User: The target is a phasin domain-containing protein from Sphingomonadales.

Target sequence: MAKDPGKGSIDDMAEPLKAAGEAMKASGQKAAENSAALATRVIDHAEANTREAFAALRAAAQANSLPEVLELQTRYMQEQGNRSMTQVKEISEMIARFGRDSIETFKR

Starting minibinder: MSSREKERRKERLETVISEIIEFWFGAELQAEVALIIARSKEKGESIKTVAKKLLKLAEKFEKRWEKLKEELEELLKE

Folding the sequences together gives this model.
Amino acid sequence: MAKDPGKGSIDDMAEPLKAAGEAMKASGQKAAENSAALATRVIDHAEANTREAFAALRAAAQANSLPEVLELQTRYMQEQGNRSMTQVKEISEMIARFGRDSIETFKR
Amino acid sequence: MSSREKERRKERLETVISEIIEFWFGAELQAEVALIIARSKEKGESIKTVAKKLLKLAEKFEKRWEKLKEELEELLKE
């Protein structure tokens, strides 16, 4: 069986976003507040990523050759990869913070 | 709200989140761009034709994103 070679698959990178989605399904007053905070950050980041993607497409549409289109899209993909990973780490830290805050409240 | 309505809301939210993840990483859009480029090479399409397809793709996805954002915001109000 072939081994995953140092794996940064999209599934692994999406885990914190899936966790955020699960948190958004939770009910209750505390869960509603955490859900709203997560949704705001998820929407803001997804919108920023989407707007960058559209800008890259419009720049590529002004290209004078197919190699130029490829160059512009390759550059965008590198930038998108870096940006999206930084944003996933932020969501992960948010979820972790909510868990720590709940534990601290319960201790007292 | 009925138990059935609450369950449908959660299913809608799950679907919306799955689609937002696609916009977060841009995988579907990137695949569409790759298809446009591959077909252009295969058919010998002009750069003007490629540009039109890229702009149409951007418009299509921009409309999808706006609708998706509104749906998430609506679902979270309840």

Reply: Every structure and outcome here is predicted, not measured.

User: How does the binder fare with p.Phe25Tyr, p.Leu54Phe, p.Phe61Leu and p.Leu76Ile?

Reply: Binder Phe25, in a loop, touches target Met13, Ala14, Leu17, Ser84 and Val88; the others, on helix 3, meet target Ala60, Ala61, Phe54 and Ala39. The variant is computed to be strongly unfavorable. No reliable pose emerges, perhaps because tyrosine's hydroxyl suits a largely nonpolar patch poorly. The starting design remains the parent, the running best on which variants are built.

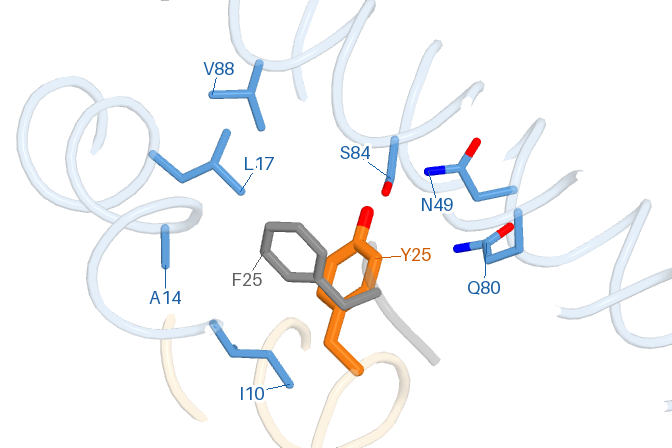
Binder p.Phe25Tyr is overlaid on the parent's pose, old side chain gray and new orange, with target residues including Leu17 and Val88 blue. Each close-up shows one of several predicted models, with close polar atoms joined by dashes; some don't hold up in repeat predictions, and the text doesn't count them.

User: What about p.Glu14Thr, p.Leu29Trp, p.Ile47Leu and p.Glu62Lys?

Reply: The glutamates form salt bridges with target Lys25 and Arg58, the leucine touches target Leu57, and the isoleucine meets target Asn64, Ser65 and Leu66. This set is computed to be highly unfavorable. Its placement is uncertain, but lysine could repel target Arg58.

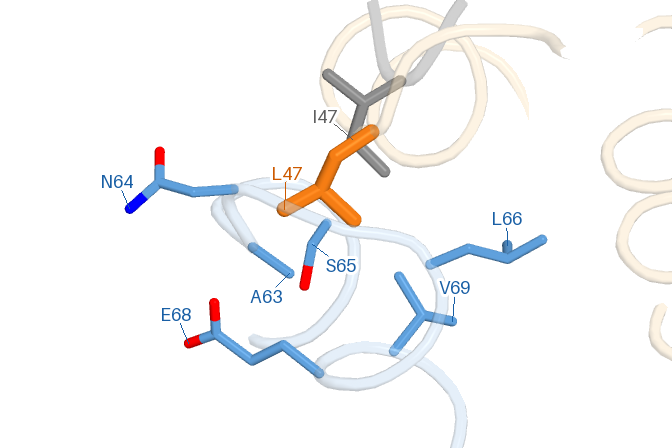
Binder p.Ile47Leu is overlaid on the parent's pose near target Asn64, Ser65 and Leu66.

User: And p.Gln30Ile, p.Ile47Val, p.Glu62Thr and p.Leu76Pro?

Reply: Binder Gln30, on helix 2, lies against target Tyr76 and Met77; the others contact the target's Asn64 loop, Phe54, Arg58 and Ala39. The result is computed to be very unfavorable, without a dependable pose. Threonine cannot keep the salt bridge, and proline may fray the helix end.

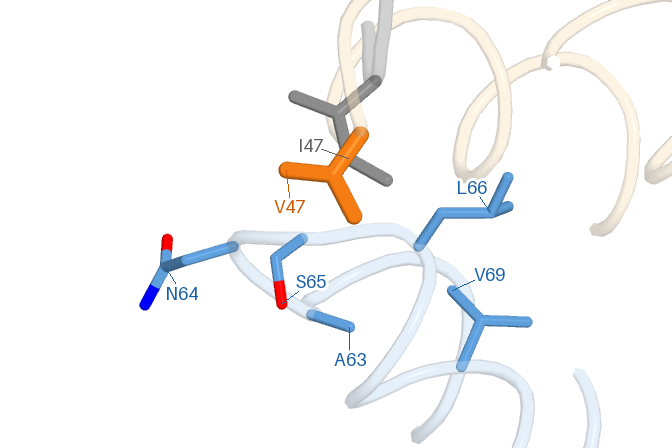
Binder p.Ile47Val is superimposed on the parent beside target Asn64 and Leu66.

User: What happens with p.Phe25Leu and p.Ala27Ile?

Reply: Binder Phe25 fills the patch around target Leu17 and Val88, while Ala27 grazes target Ile10. The pair is computed to be unfavorable. Leucine only brushes target Met13, Leu17 and Gln80, and isoleucine gains nothing, suggesting that the ring's packing goes unreplaced.

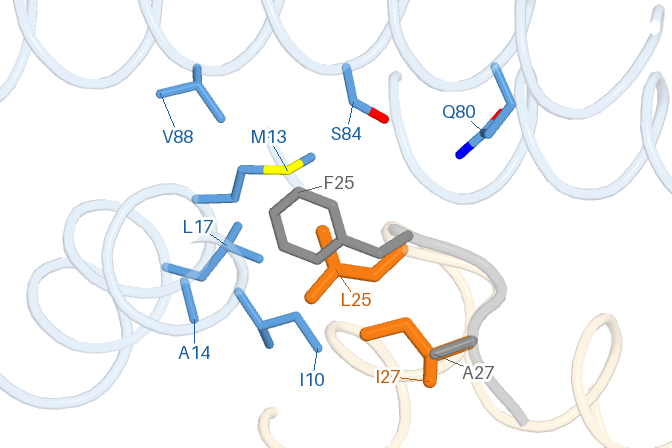
Binder p.Phe25Leu and p.Ala27Ile appear with target Ile10, Met13 and Leu17.

User: How about p.Val33Leu with p.Ile37Ala?

Reply: On helix 2, the valine touches target Gln73, and the isoleucine target Val69 and Leu70. Replacing both is computed to be sharply unfavorable. The binder cannot be placed reliably; leucine may crowd one spot while alanine leaves a gap nearby.

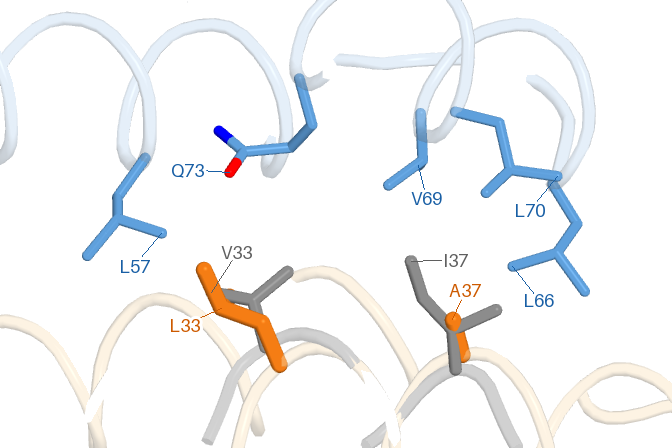
Binder p.Val33Leu and p.Ile37Ala are overlaid on the parent near target Val69, Leu70 and Gln73.

User: And p.Phe23Ile, p.Ile47Leu, p.Phe61Met and p.Leu72Glu?

Reply: These positions meet the target's Thr50, Asn64 loop, Phe54 and Ile43, respectively. Together the replacements are computed to be strongly unfavorable, leaving the pose unresolved. Losing aromatic packing or putting charge against nonpolar target Ile43 could contribute.

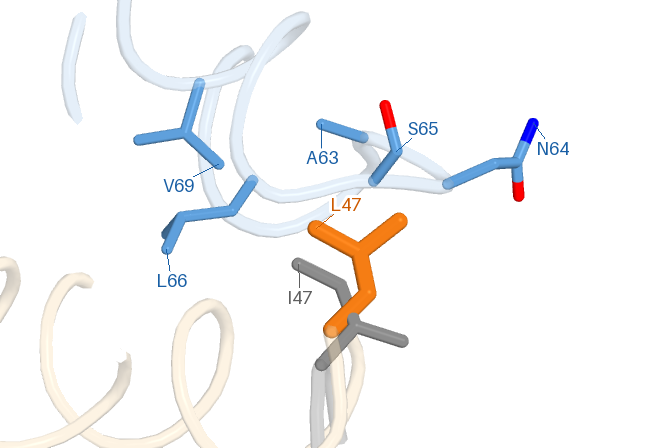
Binder p.Ile47Leu is laid over the parent beside target Ser65 and Leu66.

User: What of p.Leu54Asn, p.Glu62Asp, p.Trp65Phe and p.Glu73Leu?

Reply: Along binder helix 3, Leu54 touches target Ala60 and Ala61, Glu62 pairs with target Arg58, Trp65 covers target Ala46, Glu47 and Thr50, and Glu73 skims target Ile43. The combination is computed to be very unfavorable. No trustworthy pose results; asparagine may be too polar for the alanines, and aspartate too short for the bridge.

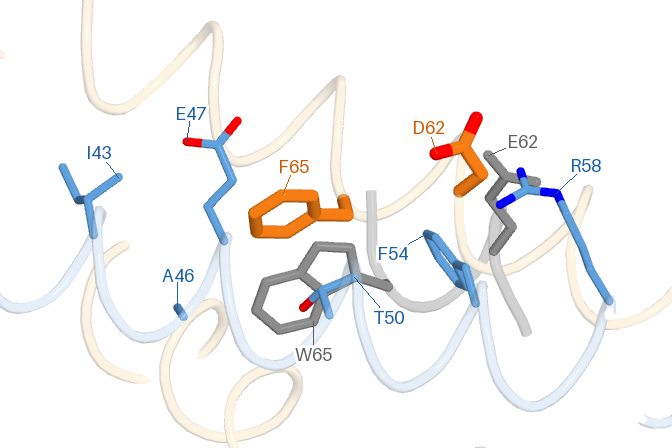
Binder p.Trp65Phe and p.Glu62Asp appear with target Thr50, Phe54 and Arg58.

User: How do p.Lys10Glu, p.Phe25Thr, p.Ile47Thr and p.Phe61Tyr do?

Reply: Binder Lys10 grazes target Lys25; the others contact the target's Leu17 patch, Asn64 to Leu66, and Phe54. This variant is computed to be unfavorable. Tyrosine keeps target Phe54, but binder Thr25 packs only against target Ile10, and Thr47 loses target Leu66. Reduced nonpolar coverage is a plausible cause.

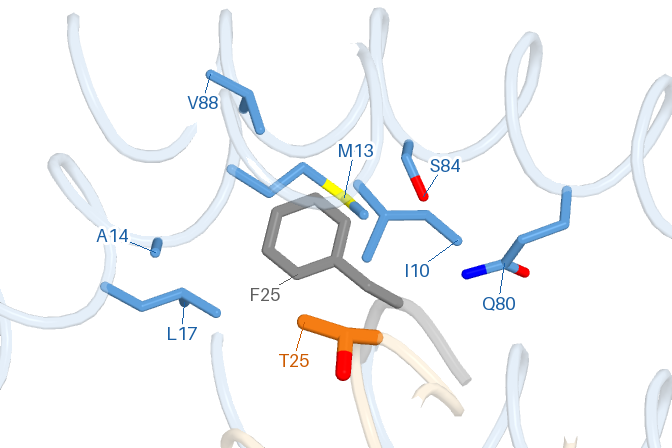
Binder p.Phe25Thr is shown with target Ile10, Leu17 and Val88.

User: And p.Ser40Arg, p.Ala58Ser, p.Glu62Lys and p.Lys69Gln?

Reply: The serine brushes target Leu66, the alanine touches target Leu57, and the charged residues pair with target Arg58 and Glu47. The change is computed to be highly unfavorable. Placement is unclear, though removing both salt bridges may matter.

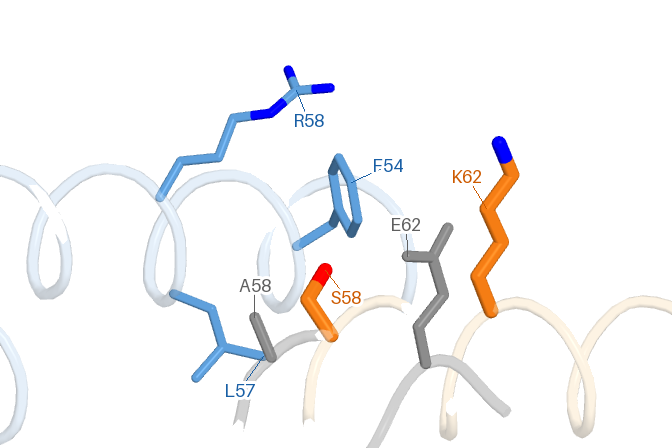
Binder p.Ala58Ser and p.Glu62Lys appear with target Phe54, Leu57 and Arg58.

User: What about p.Ile21Met and p.Val33Ser?

Reply: Binder Ile21, on helix 1, rests on target Ala14 and Leu17, and Val33 on target Gln73. These replacements are computed to be strongly unfavorable, with no settled pose. Flexible methionine and small, polar serine may pack less snugly than the branched originals.

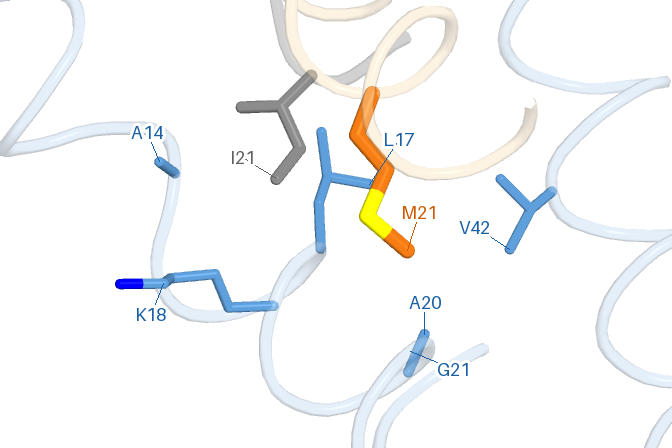
Binder p.Ile21Met is shown with target Ala14 and Leu17.

User: And p.Lys41Arg, p.Glu62Asp, p.Trp65Phe and p.Leu76Phe?

Reply: Binder Lys41 skims target Leu66 and Leu70; the others meet the target's Arg58, Thr50 surroundings and Ala39. The set is computed to be very unfavorable. Arginine now packs against target Leu66, but aspartate loses the bridge to target Arg58, and binder Phe65 misses target Ala46. Binder Glu14 also releases target Lys25, so lost charge pairing may contribute.

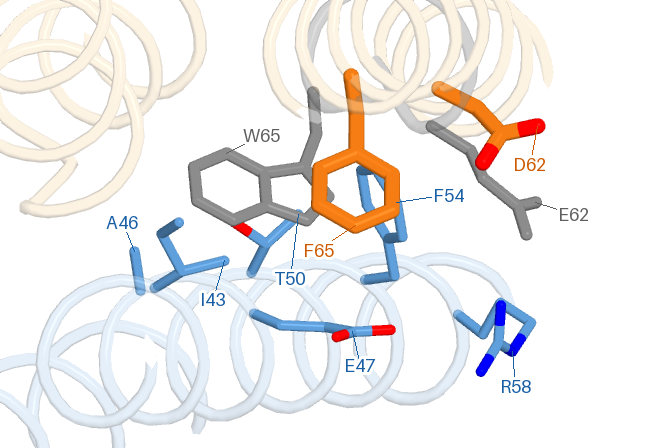
Binder p.Trp65Phe and p.Glu62Asp are drawn with target Ala46, Thr50 and Arg58.

User: What happens with p.Ile17Glu and p.Ala51Gly?

Reply: Binder Ile17, on helix 1, touches target Gly21 and Met24; Ala51, on helix 3, touches target Ala61. The pair is computed to be favorable and becomes the parent. Binder Glu17 and Ile21 now lean on target Lys18, glycine hardly reaches target Ala61, and binder Glu14 loses its bridge. Glutamate may suit the nearby positive lysine, though no salt bridge is predicted there and neither replacement is isolated.

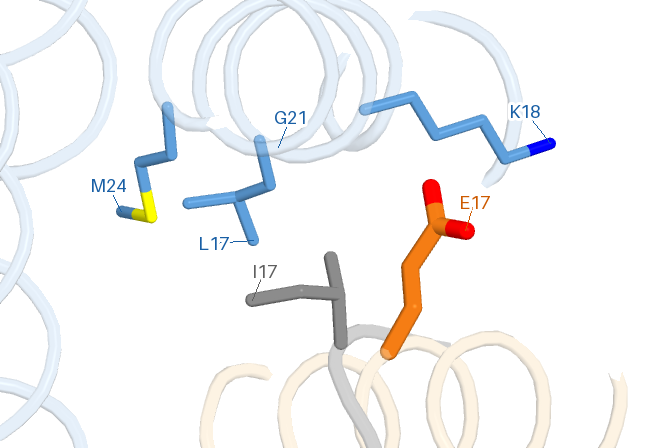
Binder p.Ile17Glu appears with target Lys18, Gly21 and Met24.

User: From this parent, what about p.Phe25Gln, p.Ile47Leu, p.Leu57Glu and p.Glu62Met?

Reply: Binder Phe25 now touches target Ile10, Met13, Ala14, Ser84 and Val88. Binder Ile47 meets the target's loop, Leu57 has no lasting partner, and Glu62 bridges to target Arg58. The variant is computed to be sharply unfavorable. Its pose is uncertain, possibly reflecting loss of both ring and bridge.

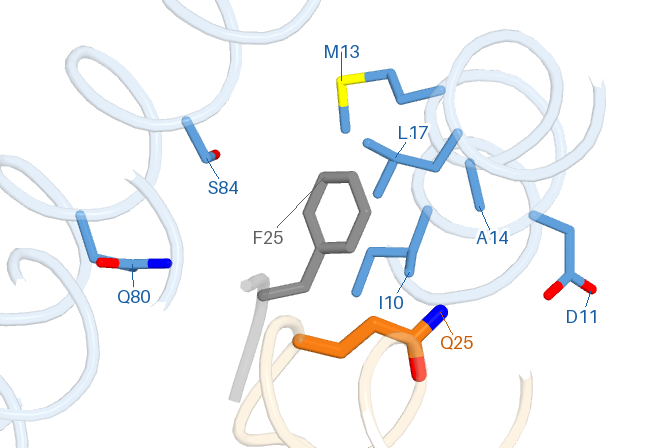
Binder p.Phe25Gln is overlaid on the parent near target Ile10, Met13 and Ser84.

User: And p.Phe23Gln, p.Lys41Ile, p.Ile47Ala and p.Glu62Leu?

Reply: In order, the originals touch target Thr50, Leu66 faintly, Asn64 with Ser65, and Phe54 with Arg58. This combination is computed to be strongly unfavorable. Glutamine hydrogen-bonds to target Thr50 and isoleucine grazes target Leu66, but alanine keeps only target Ser65 and leucine loses both former partners. The new bond apparently cannot offset the losses.

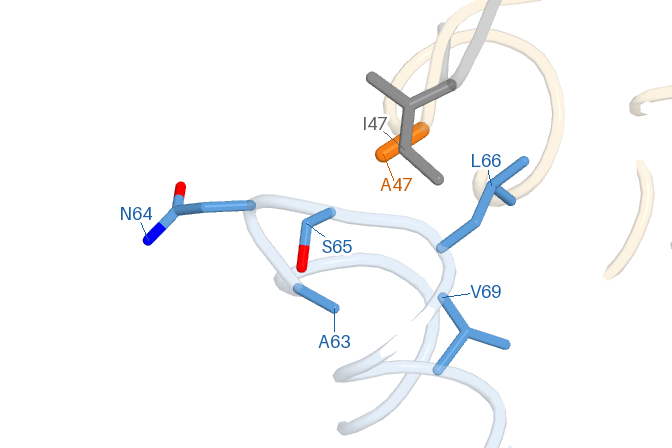
Binder p.Ile47Ala is shown with target Asn64, Ser65 and Leu66.

User: How about p.Phe23Lys, p.Phe25Trp, p.Leu54Met and p.Lys69Arg?

Reply: The phenylalanines cover the target's Thr50 and Ile10 patch, the leucine meets target Ala60 and Ala61, and the lysine brushes target Glu47. The outcome is computed to be highly unfavorable, with no reliable placement. Lysine sacrifices aromatic packing, and tryptophan may be oversized.

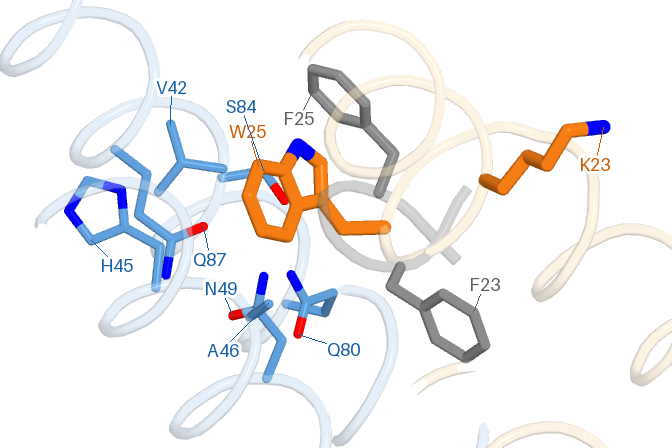
Binder p.Phe25Trp and p.Phe23Lys appear with target Asn49, Gln80 and Ser84.

User: What of p.Trp24Ala, p.Phe25Lys, p.Leu54Phe and p.Trp65Phe?

Reply: Binder Trp24 nestles among target residues including Val42, His45, Ala46, Gln87 and Ile91; the others meet the target's Ile10, Ala60 and Thr50 patches. These replacements are computed to be very unfavorable. No convincing pose remains, plausibly because alanine empties the tryptophan pocket while lysine brings charge beside it.

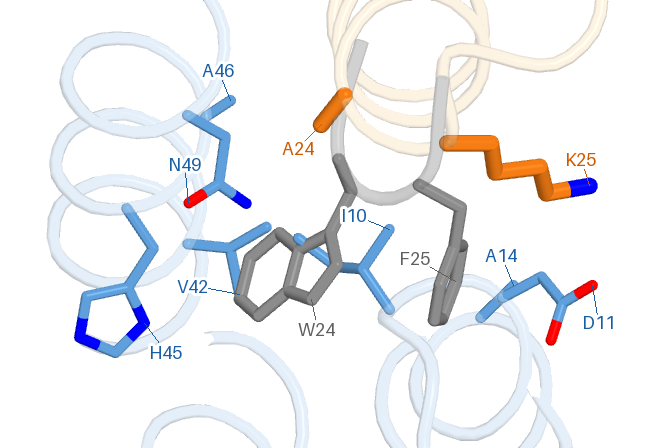
Binder p.Trp24Ala and p.Phe25Lys are drawn with target Ile10, Val42 and His45.

User: And p.Phe25His, p.Gln30Ile, p.Val33Lys and p.Trp65Tyr?

Reply: The originals sit at the target's Ile10 patch, Tyr76 and Met77, Gln73, and the helix face from Ala46 to Phe54. The set is computed to be strongly unfavorable. The pose is unresolved; histidine and lysine may be costly to bury.

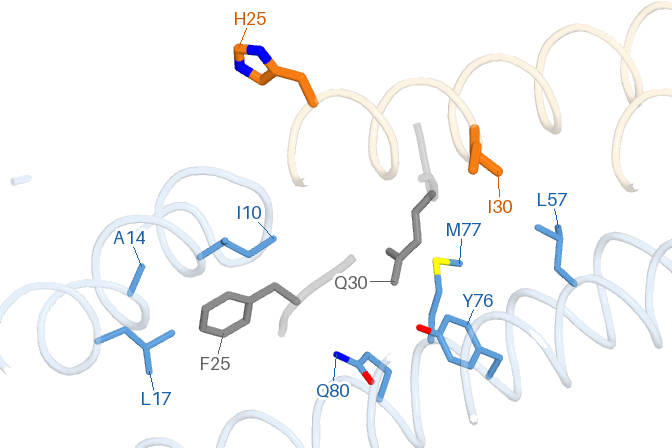
Binder p.Phe25His and p.Gln30Ile are superimposed on the parent near target Ile10, Tyr76 and Met77.

User: How do p.Phe23Asp, p.Leu55Ala, p.Glu62Lys and p.Leu76Lys fare?

Reply: Binder Phe23 touches target Thr50, Leu55 and Glu62 both contact target Arg58, and Leu76 skims target Ala39 and Ile43. Changing them is computed to be highly unfavorable, leaving no dependable pose. Lost packing and repulsion from target Arg58 are possible causes.

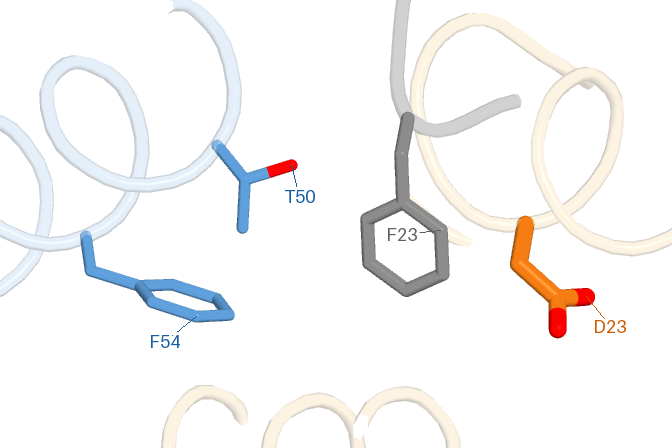
Binder p.Phe23Asp is overlaid on the parent beside target Thr50 and Phe54.

User: What about p.Leu54Phe, p.Ala58Leu, p.Trp65Phe and p.Glu70Ala?

Reply: On binder helix 3, Leu54 touches target Ala60 and Ala61, Ala58 meets target Leu57, and Trp65 covers target Ala46, Glu47, Thr50 and Phe54; binder Glu70 has no consistent partner. The variant is computed to be favorable and becomes the parent.

Binder Phe54 adds target Leu57 and Val69, while binder Leu58 spans target Phe54, Leu57 and Arg58. Binder Phe65 gives up only target Ala46, and Ala70 stays free. The pose shifts, moving helix 1 from target Ala14 and Lys18 toward Val42 and Ile43. Fuller nonpolar packing around target Leu57 may explain the gain, but no single replacement can be credited.

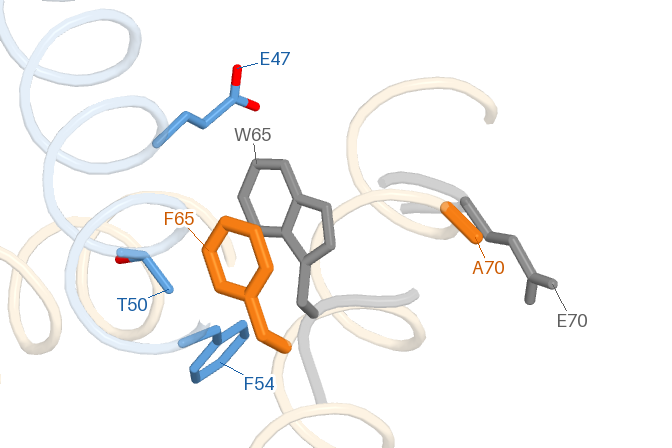
Binder p.Trp65Phe and p.Glu70Ala appear with target Glu47, Thr50 and Phe54, the old binder overlaid on the new pose.

User: Which design is best overall, and what does this target want?

Reply: The best predicted design carries p.Ile17Glu, p.Ala51Gly, p.Leu54Phe, p.Ala58Leu, p.Trp65Phe and p.Glu70Ala, and its interface is confidently modelled.

Final sequence: MSSREKERRKERLETVESEIIEFWFGAELQAEVALIIARSKEKGESIKTVGKKFLKLLEKFEKRFEKLKAELEELLKE

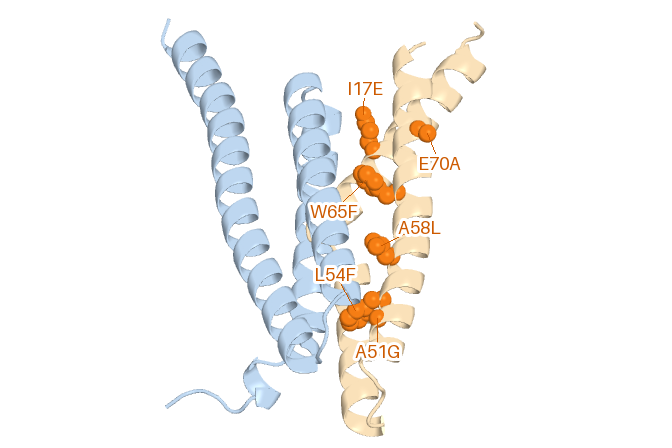
The whole complex shows the target pale blue, the binder pale orange, and side chains differing from the start as orange spheres.

Because replacements come in groups, preferences at single positions are inferences. The predictions favor an aromatic anchor of binder Phe23, Trp24 and Phe25, with the tryptophan among target Val42, His45 and Gln87. They favor branched nonpolar residues at binder positions 33, 37 and 47, along target Asn64 to Gln73, and larger hydrophobic ones at binder positions 54 and 58, around target Leu57. Aromatic rings at binder positions 61 and 65 cover target Phe54, and binder Glu62 has the charge and reach for target Arg58.

The predictions argue against shrinking the anchor, putting polar or charged groups at these packing positions, and shortening, neutralizing or reversing the charge of binder Glu62.